# Side-chain replacements in a nanobody against a bacterial PC4 domain protein

The starting design was a 120-residue nanobody modelled against a bacterial transcriptional coactivator p15 (PC4) C-terminal domain-containing protein. All structures described here, and all gains, losses and neutral effects, were computed rather than measured.

Target sequence: MSDLKYEIKKSIGVIGEGTKGWKKEVNLVSWNERKPKLDIRDWDENHEKMGRGITLSRSEVEELKKLLVAFDPEEMEA

Starting design: EVQLVESGGGLVQPGGSLTLSCAASGFTFSGYRMAWYRQAPGKKRELVAGVDPFGSTDYMDSVKGRFTISRDNAKNSVYLQMNSLRAEDTAVYYCAAESWIGDPDDKDYWGQGTLVTVSS

Predicted structure:
Amino acid sequence: MSDLKYEIKKSIGVIGEGTKGWKKEVNLVSWNERKPKLDIRDWDENHEKMGRGITLSRSEVEELKKLLVAFDPEEMEA
Amino acid sequence: EVQLVESGGGLVQPGGSLTLSCAASGFTFSGYRMAWYRQAPGKKRELVAGVDPFGSTDYMDSVKGRFTISRDNAKNSVYLQMNSLRAEDTAVYYCAAESWIGDPDDKDYWGQGTLVTVSS
Repeated sequence: MSDLKYEIKKSIGVIGEGTKGWKKEVNLVSWNERKPKLDIRDWDENHEKMGRGITLSRSEVEELKKLLVAFDPEEMEA
Repeated sequence: EVQLVESGGGLVQPGGSLTLSCAASGFTFSGYRMAWYRQAPGKKRELVAGVDPFGSTDYMDSVKGRFTISRDNAKNSVYLQMNSLRAEDTAVYYCAAESWIGDPDDKDYWGQGTLVTVSS
């Protein structure tokens, strides 16, 4: 039995799909009853299982947004 | 104050067994992947075994079938059962807590290590 508590407060979107119904999602998540933060990780269909991922503070989201607006994904094809 | 305290190290003959323990305090244990690393003199530290918050485990190839990692969330503890020990298993073994959630407020933590010597 896992003691890890989580609640998805808001579904932001899916940025990738894996196998067997797993999806790479962006959500607002409260871990262990902490203040919700933006969270990026793989989840199964029912949000009962998840992979390791990353949680971003508000200021990190603000900076990531600026960086991604400036980044051209075509650079990944060089 | 965060503490990871290893115990159970010692001198053992080849083919013997030891159980390492790591008692954790000062952080929310359930949000962490727990792992054992080892470092022999003059060598790089290497991951031996890990266990995530929901019980999935991983092992380096050379210890598969001989070592077993487990965790007890009620006791905030992680264990490494080491069987069929070999001279090459001689090292300082470190308990590590790695943020699994990836929350920027979480830090990774290390114990001070416990020496395991396998004498041939």

Numbering is sequential along each chain and follows no antibody scheme. The binder's CDR3 loop made most of the contacts. Its W100 lay against target L4, M50, G51 and R52, its I101 touched target L4 and W31, and its G102 shared a backbone hydrogen bond with target T55. Binder D103, D105 and D106 formed salt bridges with the target's R34 and K37 patch. In CDR1, S30 rested on target D3 and L4, while F54 in CDR2 met target M50.

Each variant was made from, and compared with, the best design so far, called the reference.

## F54→L

The binder was changed by F54→L, and predicted binding improved. Leucine kept the CDR2 contact with target M50, although binder W100 lost its contact with target L4 and binder P104 its contact with target T55. Either hydrophobic side chain can suit a methionine, and the contacts did not explain the gain. This variant became the reference.

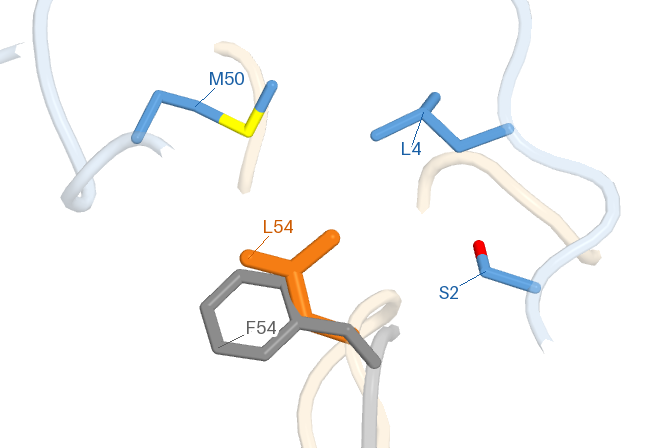
F54→L near target S2, L4 and M50, with the old side chain in gray, the new one in orange and target residues in blue. The close-ups each come from a single predicted structure, whose polar contacts are dashed; the description keeps to bonds found in a majority of the models.

## P104→S

With P104→S present, the binder's modelled hold on the target tightened. The CDR3 proline had only rested against target E60, a helix residue, whereas serine formed a hydrogen bond with it. Binder I101 and D103 also gained contact with target T55. A hydroxyl probably suited the carboxylate better than a nonpolar ring did. The replacement was carried forward.

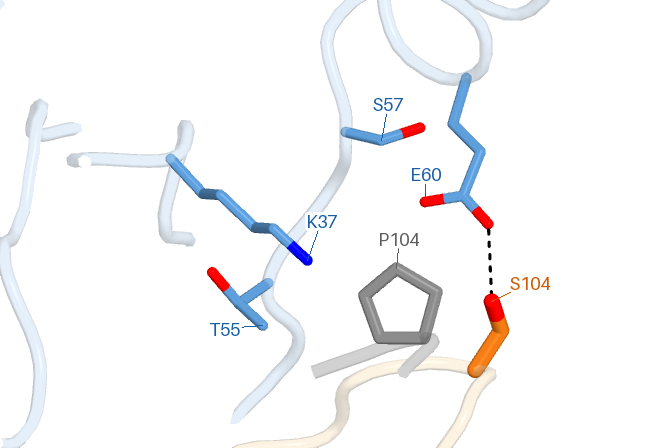
P104→S near target K37, T55, S57 and E60.

## L54→F and E98→D

In the variant combining L54→F and E98→D, the predicted interaction benefited. Leucine had touched target K49 and M50 in the reference, and the restored phenylalanine spanned L4 and M50. In CDR3, the shorter aspartate kept the salt bridge to target R52, and I101 gained contact with target L4.

Closer packing around L4 may have helped, but neither replacement could be credited alone, especially as leucine had earlier been preferred. Both were kept, so the reference now differed from the start by E98→D and P104→S.

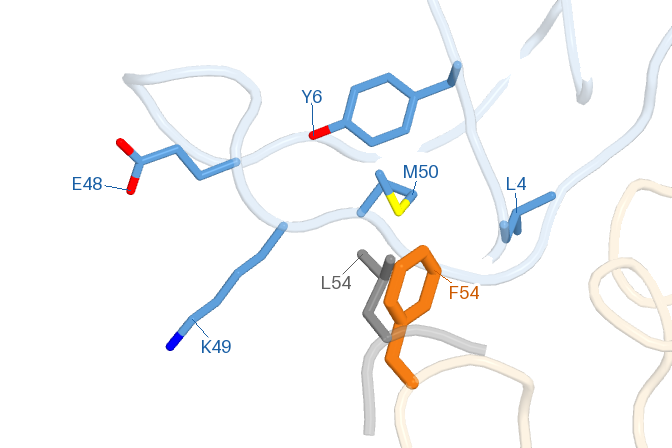
L54→F near target L4, Y6, E48, K49 and M50.

## W100→H and G102→S

Modelled with the target, the variant carrying W100→H and G102→S seemed a far weaker binder. It could not be placed reliably, so its new contacts were unknown. In the reference, W100 had covered target L4, W31, M50, G51 and R52, and G102 had paired with the backbone of target T55. Histidine offers less nonpolar surface and serine less backbone freedom, so either might have unsettled CDR3. Neither was kept.

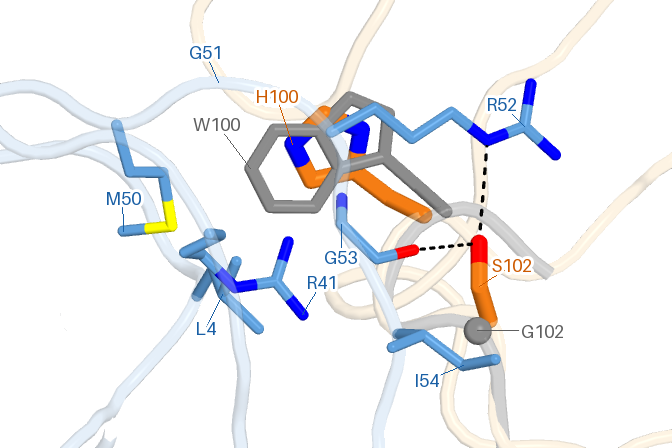
W100→H and G102→S with target L4, R41, M50, G51, R52, G53 and I54.

## G31→Y

Incorporating G31→Y sharply reduced predicted affinity. The CDR1 glycine had only grazed target L4 and N32. Tyrosine pressed against target L4, W31 and N32 and hydrogen-bonded to the backbone of K5 and N32. However, binder S30 lost its bond to N32, and both S30 and I101 lost contact with L4. The ring may have displaced more useful contacts than it supplied in this pose, and the reference stood.

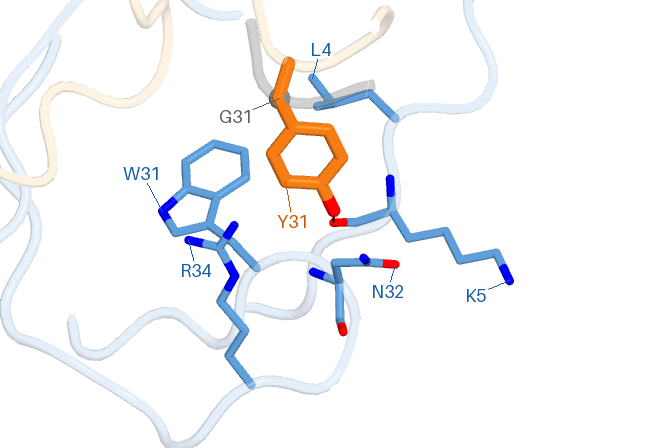
G31→Y near target L4, K5, W31, N32 and R34.

## R33→Y

The binder was changed by R33→Y, with essentially no net effect on predicted binding. The CDR1 arginine had sat near target R52, another positive charge, and tyrosine packed against that residue instead. Removing a repulsion might be expected to help, but binder D98 perhaps already offset it by pairing with R52. The reference kept its arginine.

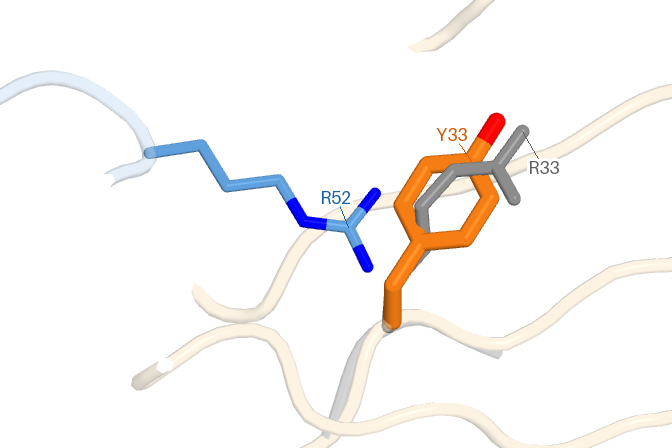
R33→Y beside target R52.

## D103→Y

With D103→Y present, the computed hold on the target loosened. Tyrosine preserved this CDR3 position's packing against target K37 and T55, but not its salt bridges to R34 and K37. Binder D105 and D106 lost their bridges too, and S30 its bond to target N32. New backbone hydrogen bonds from binder W100 to target R41 and G53 did not compensate. The basic patch appeared to need an acidic partner, so aspartate stayed.

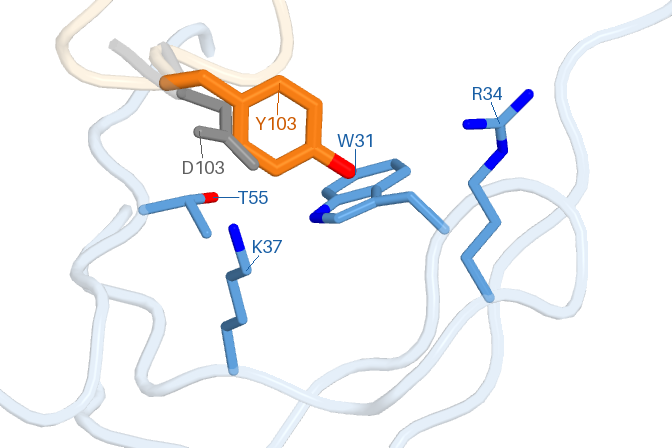
D103→Y near target W31, R34, K37 and T55.

## S30→D

The predicted interaction between the target and the S30→D variant suffered. Aspartate still touched target D3 and L4, but it lacked serine's hydrogen bond to N32 and put a negative charge beside D3. Binder P53 and I101 lost contact with L4, and framework residue N73 exchanged its bond to D3 for one to the backbone of target M1. Repulsion probably added to the cost of the missing bond to N32. The variant was set aside.

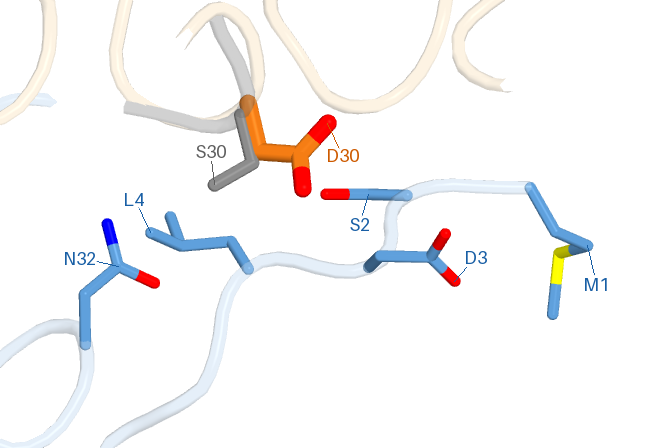
S30→D near target M1, S2, D3, L4 and N32.

## G31→Y and D98→E

In the modelled complex, the variant with G31→Y and D98→E seemed about as good a binder as the reference. Tyrosine lay against target D3, L4 and N32, and glutamate kept the bridge to target R52. Binder S30 lost its contacts with L4 and N32 but gained a hydrogen bond to D3.

The large penalty of G31→Y alone was absent, which suggested that its cost depended on residue 98 and on how the loops settled. The reference was retained.

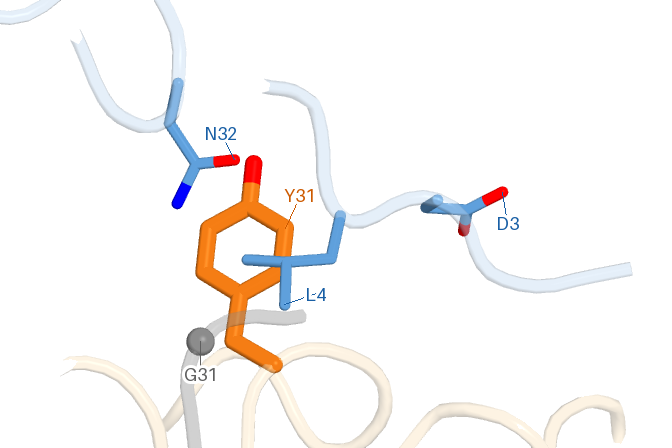
G31→Y near target D3, L4 and N32.

## G31→Y and R33→Y

Incorporating G31→Y and R33→Y lowered predicted affinity. Binder Y31 again met target D3, L4 and N32, while Y33 removed the like-charge pairing with target R52 but scarcely reached that residue. Binder S30 again moved its hydrogen bond from N32 to D3. These shifts resembled those of the preceding variant, so the contacts did not readily explain the different outcome. Neither replacement was adopted.

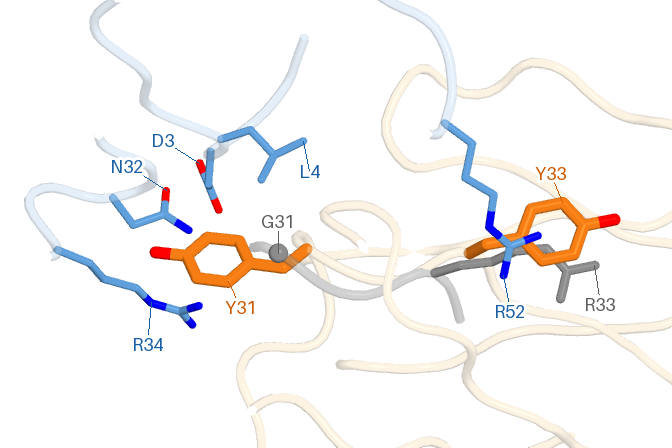
G31→Y and R33→Y near target D3, L4, N32, R34 and R52.

## S30→V

The binder was changed by S30→V, and predicted binding was impaired. Valine touched target S2, D3 and L4 but had no hydroxyl to offer N32. Binder T28 gained contact with N32, while N73 lost its bond to D3. Since an uncharged residue also did worse here, the lost hydrogen bonds seemed a likelier common cause than charge. Serine was kept.

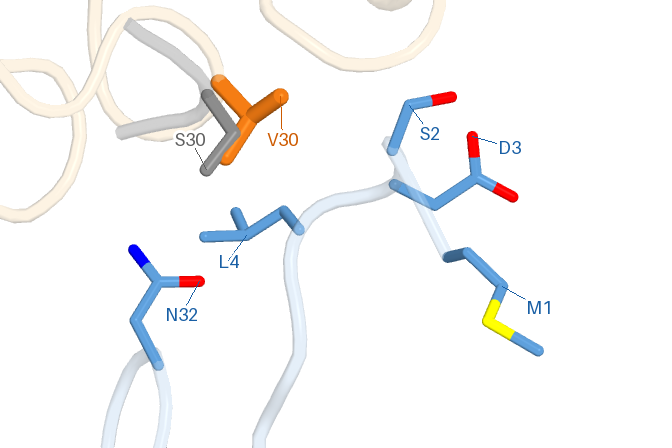
S30→V near target M1, S2, D3, L4 and N32.

## S30→Y and G102→R

With S30→Y and G102→R present, the modelled hold loosened greatly. Tyrosine lay on target S2, D3 and L4 without bonding to N32. Arginine kept glycine's backbone bond to target T55 and added packing against R52, G53 and I54, but brought its positive charge close to R52. Bulk in CDR1 and repulsion in CDR3 were both plausible causes, which this variant could not separate. The reference was unchanged.

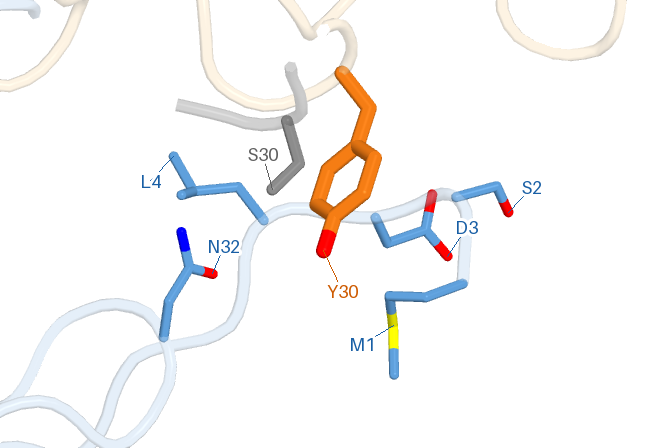
S30→Y near target M1, S2, D3, L4 and N32.

## R33→Y and D98→E

The predicted interaction was largely unaffected in the variant with R33→Y and D98→E. Tyrosine replaced the like charge beside target R52 with a packing contact, and glutamate maintained the salt bridge. The result resembled that of R33→Y alone, suggesting that either acid served at position 98 in this setting. Binder N73 lost its bond to target D3 at no evident cost. The variant was not carried forward.

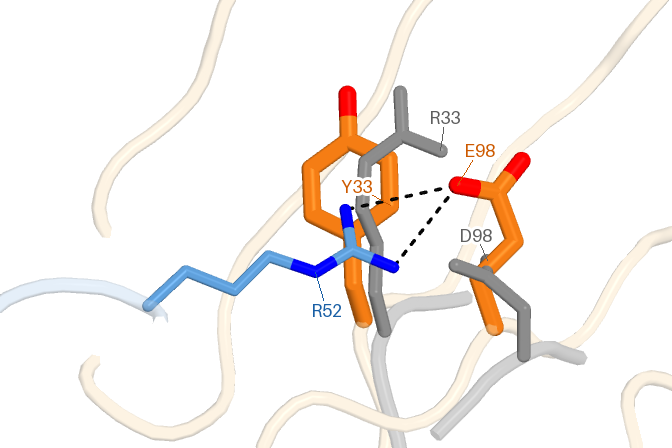
R33→Y and D98→E beside target R52.

## S30→Y

The S30→Y variant, modelled in complex, appeared a much weaker binder. Tyrosine kept contact with target D3 and L4 but gave up the bond to N32. Binder P53 also lost contact with L4, and N73 its bond to D3. Tyrosine alone thus sufficed for a large penalty without G102→R, probably because its bulk disturbed neighboring contacts. The reference kept serine.

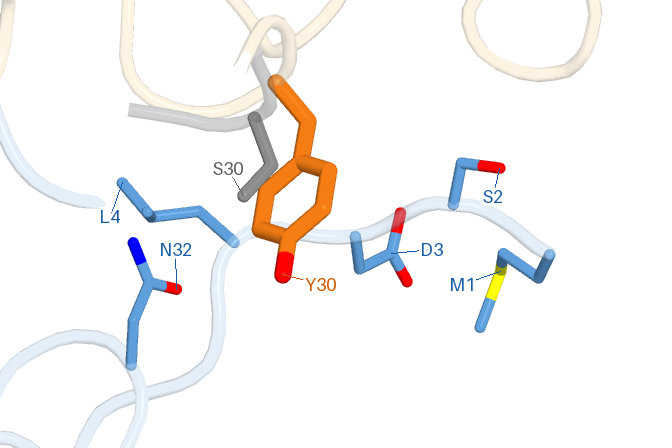
S30→Y with target M1, S2, D3, L4 and N32.

## S99→A

Incorporating S99→A left predicted affinity about the same. This CDR3 residue bonded to target R52 through its own backbone, and alanine did likewise, so the hydroxyl appeared dispensable. Binder I101 lost contact with target L4 without apparent harm. The reference stood.

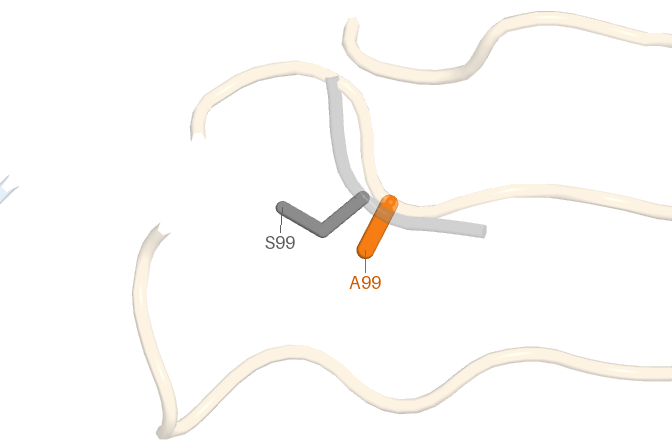
S99→A, with no target residue close enough to be drawn.

## F54→Y

The binder was changed by F54→Y, and a large drop in predicted binding followed. Phenylalanine had touched target L4 and M50, whereas tyrosine touched only M50, and binder N73 lost its bond to target D3. Leucine had fared well earlier without reaching L4, so that loss alone was an unlikely explanation. The added hydroxyl may have fitted poorly at this nonpolar spot. The replacement was dropped.

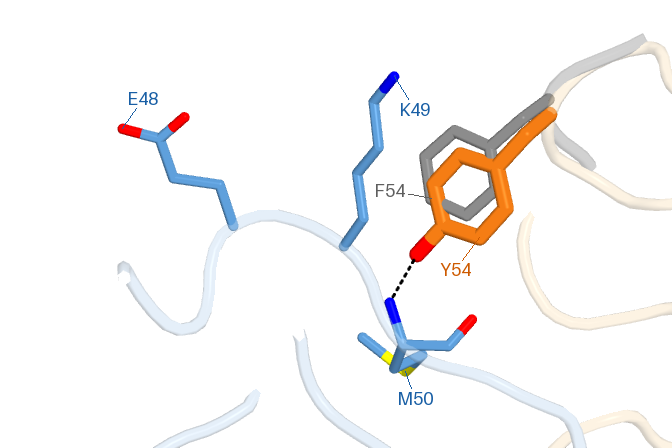
F54→Y near target E48, K49 and M50, with the old binder laid onto the new pose.

## The final design and what the target favors

The best design came from the variant combining L54→F and E98→D, and its net changes from the start were E98→D and P104→S. It was predicted to bind far better than the starting design, although confidence in its modelled interface was only moderate.

Final design: EVQLVESGGGLVQPGGSLTLSCAASGFTFSGYRMAWYRQAPGKKRELVAGVDPFGSTDYMDSVKGRFTISRDNAKNSVYLQMNSLRAEDTAVYYCAADSWIGDSDDKDYWGQGTLVTVSS

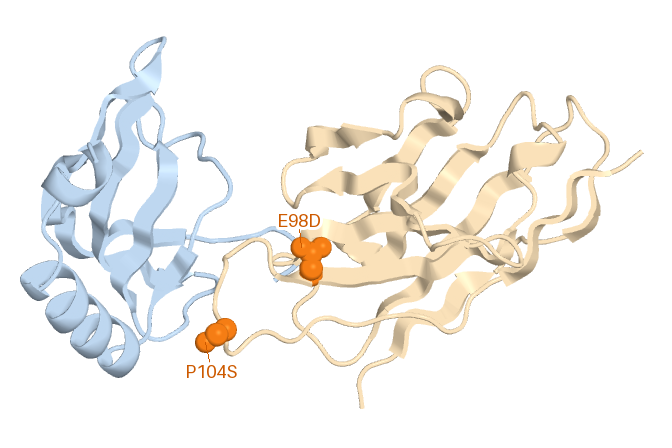
The final complex, with the target in pale blue, the binder in pale orange and the side chains changed by E98→D and P104→S as orange spheres.

The predictions favored an interface carried by CDR3. Binder W100 and I101 supplied large nonpolar side chains around target L4 and W31, and G102 paired with the strand at target T55. An acid at binder position 103, alongside D105 and D106, matched target R34 and K37. Another acid at 98 met target R52, and a small hydrogen-bond donor at 104 suited target E60. Outside CDR3, the models preferred serine at binder position 30, bonded to target N32, and phenylalanine or leucine at 54, against target M50. Binder position 33 tolerated tyrosine and 99 tolerated alanine, without gain.

The predictions disfavored aspartate, valine and especially tyrosine at binder position 30, as well as tyrosine at 54 or 103 and the joint replacement of W100 and G102. Tyrosine at 31 was neutral at best despite its added contacts, so glycine remained the safer choice there.